Mutating a nanobody against an Erysipelothrix helix-turn-helix regulator

The site on this helix-turn-helix transcriptional regulator from Erysipelothrix posed a problem of polar chemistry. Its helices and loops presented carboxylates, amides and basic side chains with only a few aliphatic residues among them, and any polar group that a binder buried would have to give up its water. The structures here were computed rather than measured, and so was every outcome, which reflects a prediction of how good the interface would be.

Target sequence: MELKPLLSVVSDYVNDEIDRNNYTQRQFAKISGISQSTLVKIVSHDEKAGINSRSIDTLLKNTNTSLTELFEKYGEYK

Starting nanobody: QVQLVETGGGSVQAGDSLTLSCAASERTLRIYRAGWYRQVPGKEREPVAALYYDSGYTNYADSVEGRFTISRDNAKNTMYLRMSSLKPEDTAVYYCAALISDPDGDLQIYWGQGTQVTVSS

Modelled complex:
Amino acid sequence: MELKPLLSVVSDYVNDEIDRNNYTQRQFAKISGISQSTLVKIVSHDEKAGINSRSIDTLLKNTNTSLTELFEKYGEYK
Amino acid sequence: QVQLVETGGGSVQAGDSLTLSCAASERTLRIYRAGWYRQVPGKEREPVAALYYDSGYTNYADSVEGRFTISRDNAKNTMYLRMSSLKPEDTAVYYCAALISDPDGDLQIYWGQGTQVTVSS
């Protein structure tokens, strides 16, 4: 079993939330509390992008989830 | 203004193959991610496959892994879902979706109209 990198897991989560709710980038930035520029890096699934842990913490808090929950759902390669 | 048009749906027998196509109406679009979703009446739309344009990363739902392949043809501004070894459980309306820059530069998801795939046993 191979686990995905943290950014890949977060990217899958964010993209699922956008798709399920038809959010624009601007709308989700407001909900999540992260900047639009950071959000673009996440939605692009760019594993090499520099995203600080503070932004990830803010996202998880504002969308009421945890790394544990995210890795349970998105943590394995498919 | 931006329209996604699915084609290739239809009725087939279990074990058959089918390829869906999704064409975008505008050639100059900057697409960041494209994918396929499916929906059975009374259930939520579920993801099937996604392709991220910059990284080339793909992922698939567990139920289709190894049977379905997403691909693209940038010259035609078209994305494909090649479905093999189809099962009755794959019966659904299939939607393509793409994350694209709108005219104001904001990224937004656009959806196709859906195409029916029916797999008989």
């Amino acid at each position: 079993m191979e686990l995905k990198p943290l950014l890949s897991v977060v990217s899958d989560y964010v993209n699922d939330e956008i798709d399920r709710n038809n959010y624009t980038q601007r709308q989700f930035a407001k909900i999540s509390g992260i900047s639009q520029s950071t959000l673009v890096k996440i939605v692009s699934h760019d594993e090499k992008a520099g995203i600080n842990s503070r932004s990830i913490d803010t996202l998880l808090k504002n969308t009421n989830t945890s790394l544990t929950e995210l890795f349970e759902k998105y943590g394995e390669y498919k | 203004q931006v329209q996604l048009v699915e084609t290739g749906g239809g009725s087939v027998q279990a074990g058959d193959s089918l390829t869906l196509s999704c064409a975008a109406s505008e050639r100059t679009l900057r697409i960041y991610r494209a994918g396929w979703y499916r929906q059975v009446p009374g259930k939520e739309r579920e993801p099937v496959a996604a392709l991220y344009y910059d990284s080339g990363y793909t992922n698939y739902a567990d139920s289709v892994e190894g049977r379905f392949t997403i691909s693209r043809d940038n010259a035609k501004n078209t994305m494909y879902l090649r479905m093999s070894s189809l099962k009755p459980e794959d019966t659904a309306v299939y939607y393509c979706a793409a994350l694209i820059s709108d005219p104001d530069g904001d990224l937004q998801i656009y959806w196709g109209q859906g195409t029916q795939v029916t797999v008989s046993s």

Numbering is sequential along each chain and follows no antibody scheme, and all mutations were on the binder. In the starting model, CDR3 lay along target N22, T24, Q25 and R26, binder R33 and Y37 met target D19, and CDR2 reached target D12, N15 and H45. Each mutant was made from, and compared with, the best design at the time, called the parent.

In the presence of L107->I and I109->Y, both in CDR3, predicted binding appeared diminished. In the parent, L107 had rested against target Q25 and shared a main-chain hydrogen bond with it, while I109 touched target N22. The mutant could not be placed reliably, so neither the branched isoleucine nor the larger ring could be singled out, and the parent was kept.

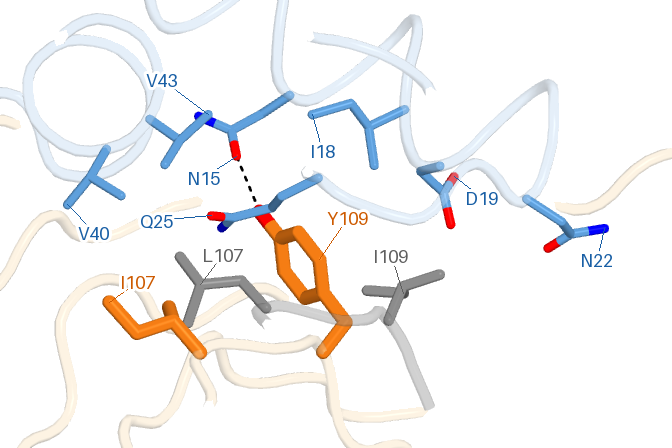
L107->I and I109->Y near target N15, I18, D19, N22 and Q25, with old side chains gray, new ones orange and target residues blue. Throughout, dashed lines are the polar contacts of just the one model drawn; the text follows the consensus of the predictions, so the two can differ.

The R33->K and Q108->E mutant looked like a step backward in the prediction. R33 in CDR1 had hydrogen-bonded to target N15 and formed a salt bridge with target D19, and Q108 in CDR3 had leaned on target T24. No dependable arrangement emerged. Lysine may have been a poor substitute for the forked guanidinium, or another carboxylate may have suited this partly acidic face badly.

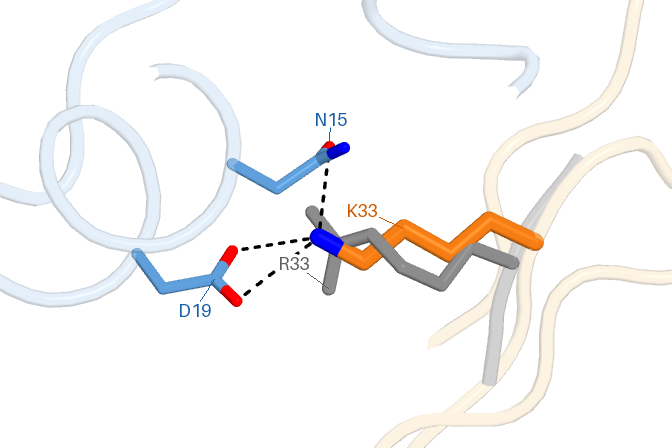
R33->K beside target N15 and D19.

With L107->I and Q108->R, the computed interface was likely better than the parent's. I107 preserved the main-chain bond to target Q25, and R108 lay against target T24 as the glutamine had. Binder D106 gained packing against that threonine, although the hydrogen bond from binder N59 to target D12 and the salt bridge from binder D62 to target K78 were lost. These contacts did not obviously explain the gain, though the added positive charge may have helped. Both mutations were carried forward.

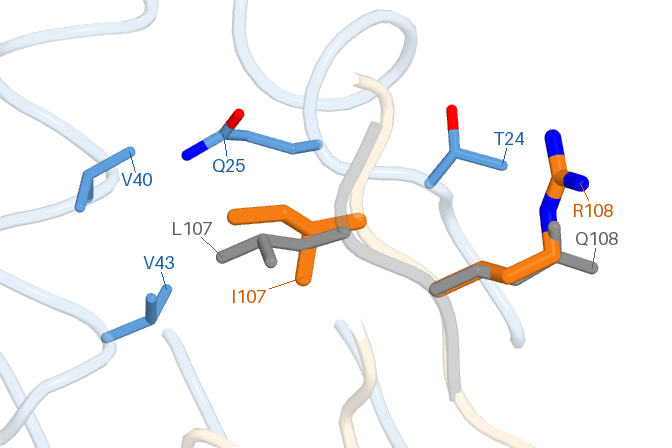
L107->I and Q108->R with target T24, Q25, V40 and V43.

Relative to this new parent, Y32->F in CDR1 and Y52->F in CDR2 weakened the modelled association. Residue 32 still only grazed target V40 and S44, and the ring at 52 still sat against target N15 and H45, so the contacts offered no explanation. Each mutation removed just a hydroxyl, suggesting that at least one of these was useful in such polar surroundings.

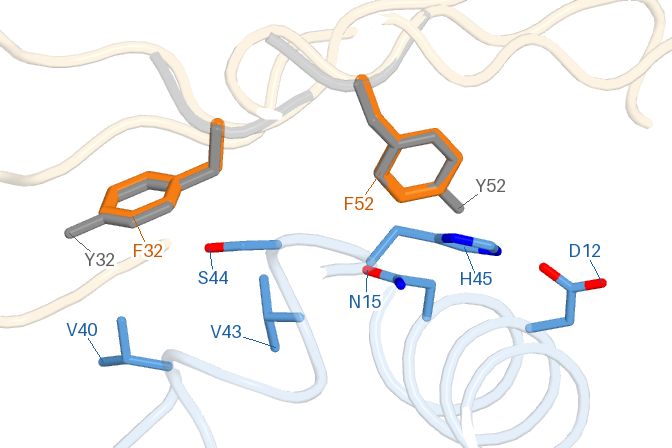
Y32->F and Y52->F among target D12, N15, V40, S44 and H45.

The G105->W and D106->E variant, set against the parent, was predicted to be a far weaker binder. In CDR3, G105 had only brushed target R26, but D106 had hydrogen-bonded to target T24 and the backbone of target Q25 and R26, as an aspartate does when it caps the start of a helix. The mutant had no convincing placement. An extra methylene could have spoiled the cap, or tryptophan could have distorted a loop that relied on glycine.

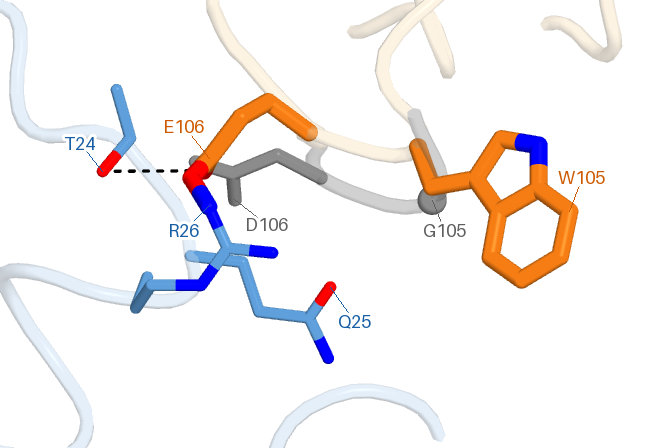
G105->W and D106->E at target T24, Q25 and R26.

Y57->P and D106->G on the binder sent predicted binding sharply down. Y57 in CDR2 had lain against target H45, and proline would both remove that ring and constrain the backbone. Glycine at 106 left no side chain to cap the target helix. Either loss was a plausible cause, but the complex was too uncertain to interpret.

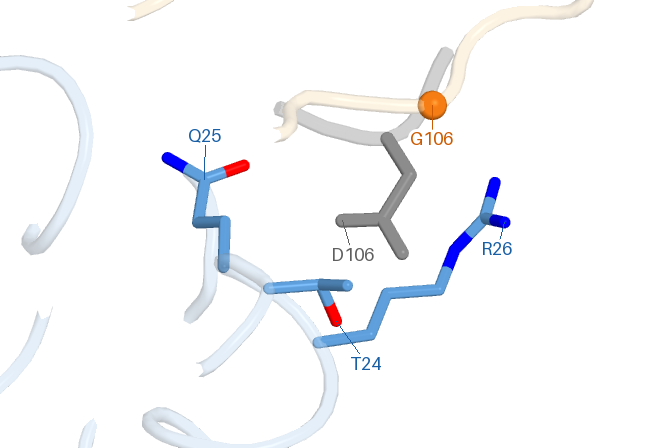
D106->G superimposed on the parent's pose, with target T24, Q25 and R26.

In the presence of I100->R and I109->Y, both in CDR3, predicted binding appeared greatly enhanced. I109 had touched target D19 and N22, whereas Y109 lay against target I18 and D19 and hydrogen-bonded to target N15. Tyrosine seemed well matched to this mixed patch, offering a ring for the aliphatic surface and a hydroxyl for the amide. Binder R33 gave up its bonds to target N15 and D19, while binder Y32 settled against target S44 and binder Y52 reached the backbone of target S11.

Residue 100 made no persistent contact before or after, yet it could not be discounted. The first mutant had also carried I107 and Y109, and it differed from this one only in lacking the arginines at 100 and 108, so context evidently mattered. R100 and Y109 both joined the parent.

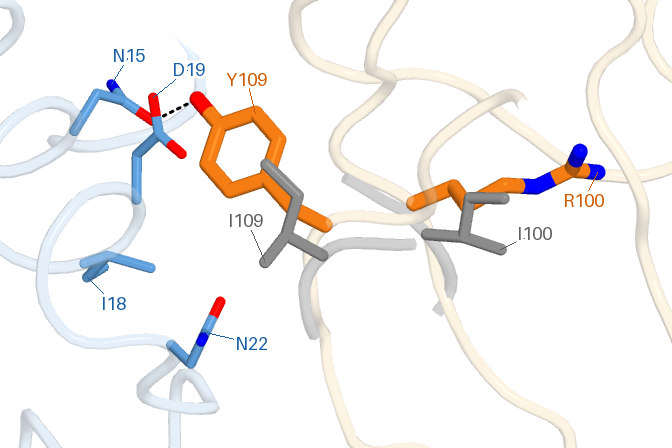
I100->R and I109->Y, shown with target N15, I18, D19 and N22.

Honestly, the I107->L and Y109->K mutant looked like a long step backward in the calculation. I107 had held target Q25, and Y109 had spanned target N15, I18 and D19, but no trustworthy complex showed what replaced them. Leucine had made the same contacts at 107 in the starting design, so suspicion fell more on the flexible lysine, despite its potential to pair with the target's aspartate.

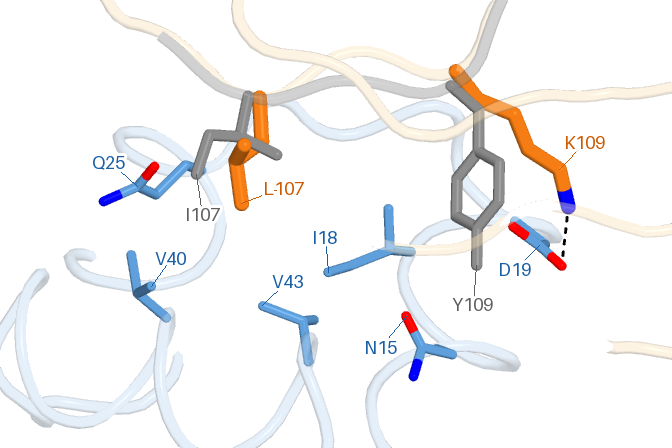
I107->L and Y109->K near target N15, I18, D19 and Q25.

For Y57->D, G105->S and I107->T, the computed interface was likely far worse than the parent's. By now Y57 was hydrogen-bonding to target K4 and D12 and also touching target S8 and H45. Aspartate would remove that broad surface and put a negative charge near target D12. In CDR3, serine reduced backbone freedom beside target R26, and threonine offered less hydrocarbon to target Q25. Without a reliable placement, these remained possibilities.

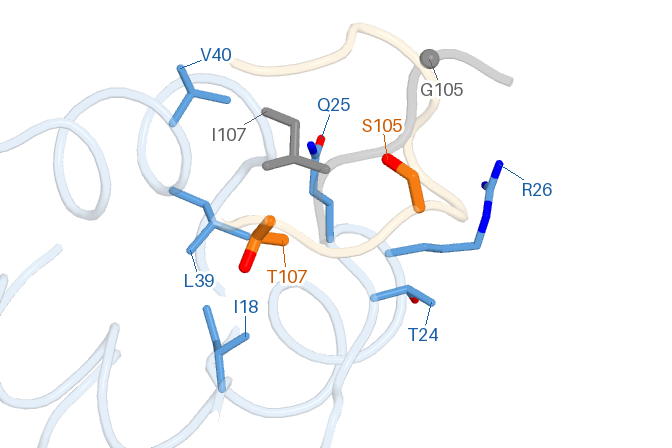
G105->S and I107->T with target I18, T24, Q25, R26 and V40.

Relative to the parent, L99->Y and Y109->W in CDR3 greatly weakened the predicted association. L99 had touched target V43, whereas Y99 met target I18 and bonded to the backbone of target Y23 and Q25. W109 hydrogen-bonded to target D19 but no longer reached target N15 or I18. Binder R33 recovered its original bonds, while binder Y32, Y37 and Y52 lost contacts with target S44, D19 and S11, respectively. The larger rings may have shifted the whole interface at a cost that the new hydrogen bonds could not repay.

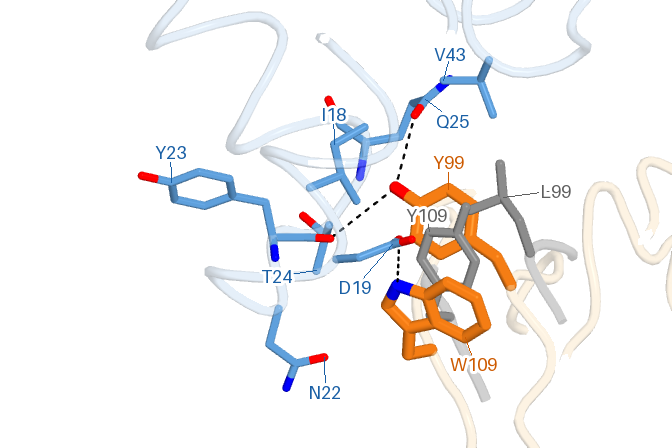
L99->Y and Y109->W among target I18, D19, Y23, Q25 and V43.

The R33->P and D106->N variant was modelled as a much weaker binder than the parent. R33 had still rested on target N15, and D106 had still capped the helix at target Q25 and R26. The mutant's position was unresolved. Asparagine keeps aspartate's shape but lacks the charge that suits the start of a helix, and proline could separately have disturbed CDR1.

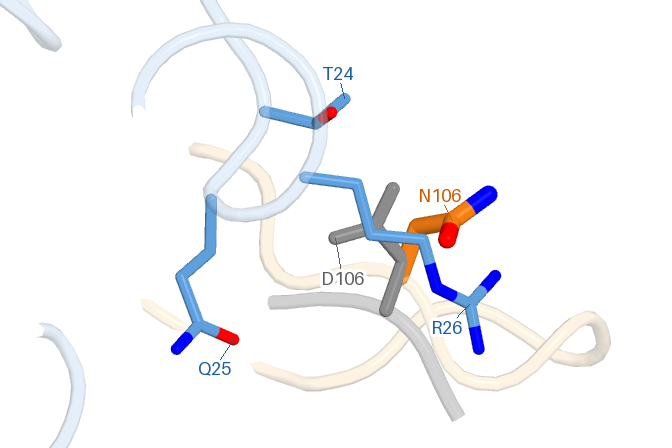
D106->N laid onto the parent's pose beside target T24, Q25 and R26.

D106->S and R108->S took expected binding steeply down from the parent's level. Both original side chains had lain against target T24, and the mutant found no well-defined seat. Serine can cap a helix, but it may have been too short here, and these mutations also removed charge and packing surface from CDR3.

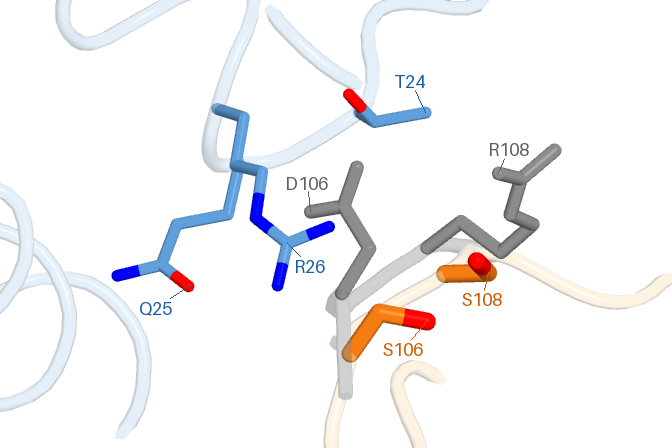
D106->S and R108->S overlaid on the parent's pose at target T24, Q25 and R26.

In the presence of Y52->T, N59->Y and D104->Q, modelled binding appeared greatly diminished. In CDR2, Y52 had hydrogen-bonded to target S11, D12 and N15, and N59 was again bonded to target D12. In CDR3, D104 had used its backbone to engage target R26. No credible complex resulted. Threonine probably could not match the tyrosine's reach, and a ring at 59 may have crowded its neighbours.

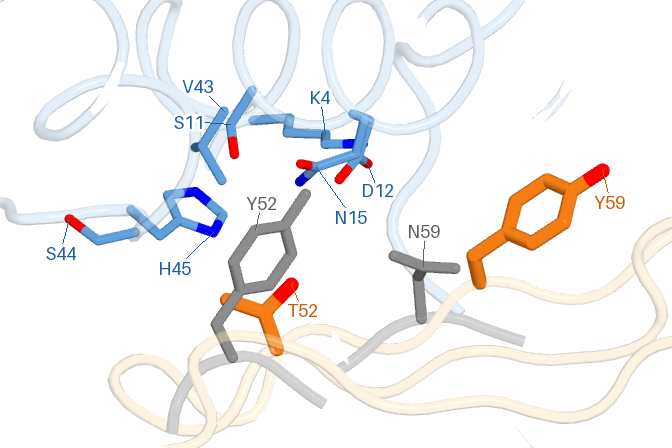
Y52->T and N59->Y near target K4, S11, D12, N15 and H45.

The S55->A and Y109->D mutant looked like a major setback in the prediction. S55 in CDR2 had hydrogen-bonded to target H45 and touched target E47, and alanine has no hydroxyl to offer. Aspartate at 109 would replace the ring beside target I18 and D19 with a charge likely to repel the latter. The mutant's orientation was too uncertain to confirm either idea.

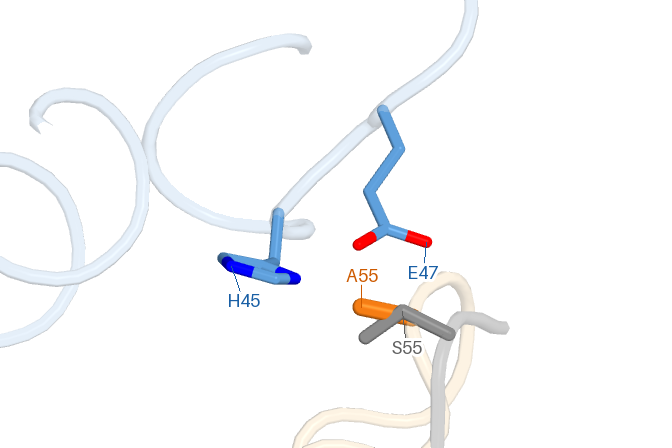
S55->A placed on the parent's pose next to target H45 and E47.

With L29->G in CDR1 and Y109->L, the computed interface was likely much poorer than the parent's. L109 retained contact with target D19 but lost target I18 and the hydrogen bond to target N15. Binder R33 resumed its old bonds, and binder Y32 and Y52 withdrew from target S44 and S11. This reversal of the earlier rearrangement pointed to a role for Y109. Residue 29 had no lasting target contact in either form, though glycine could have loosened its loop.

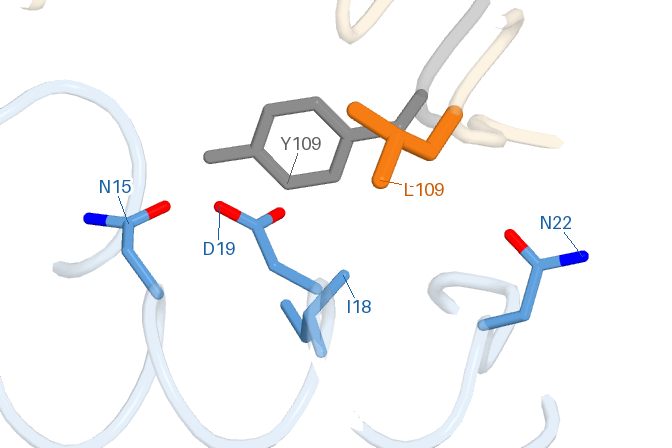
Y109->L with target N15, I18, D19 and N22.

Relative to the parent, L29->S in CDR1, D54->N in CDR2 and S101->P in CDR3 strengthened the predicted association. None of the original residues had held a steady contact, and of the new ones only N54 skimmed the target, at S44, H45 and D46. Binder R33 regained its salt bridge to target D19. Removing a negative charge near target D46 may have eased repulsion, and proline may have stiffened CDR3, but no mutation was tested alone. All three were kept.

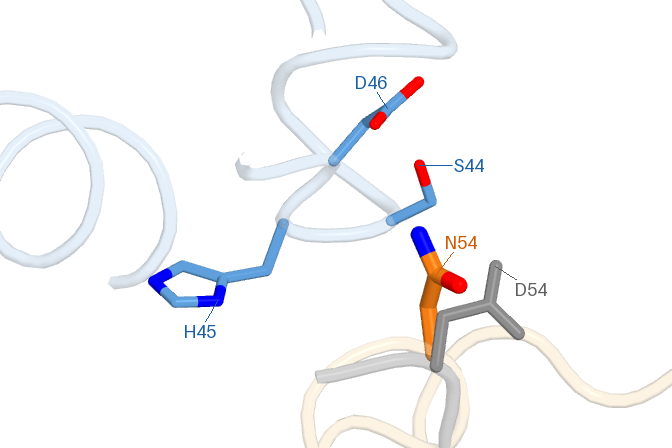
D54->N beside target S44, H45 and D46.

That mutant was the best design overall, carrying L29->S, D54->N, I100->R, S101->P, L107->I, Q108->R and I109->Y. Its interface was modelled with confidence and predicted to be far better than the starting one.

Final sequence: QVQLVETGGGSVQAGDSLTLSCAASERTSRIYRAGWYRQVPGKEREPVAALYYNSGYTNYADSVEGRFTISRDNAKNTMYLRMSSLKPEDTAVYYCAALRPDPDGDIRYYWGQGTQVTVSS

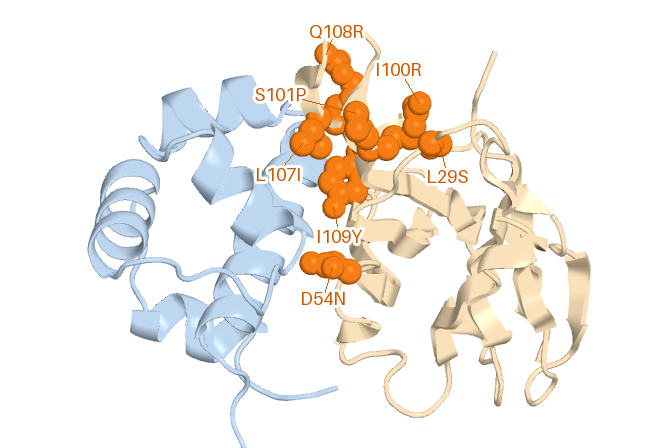
The final complex, with the target pale blue, the binder pale orange and side chains that differ from the start as orange spheres.

Against this target, the predictions favored tyrosines that both packed and hydrogen-bonded along a polar helix: binder Y109 at target N15, I18 and D19, and binder Y52 and Y57 around target D12. They also favored a short acidic cap at binder 106 for target T24 through R26, followed by an aliphatic residue at 107 with its backbone paired to target Q25, and arginine at 108. In support, binder R33 and Y37 met target D19, a hydroxyl at binder 55 met target H45, and binder L99 covered target V43.

Every accepted set of mutations made the binder more positive, although added positive charge did not rescue other mutants. The predictions disfavored every mutant that replaced binder D106, Y52 or Y57, or that exchanged Y109 for lysine, tryptophan, aspartate or leucine. Since those mutations always came with others, the lesson is an inference: keep the cap and the tyrosines, and avoid extra bulk or new carboxylates facing the target's aspartates.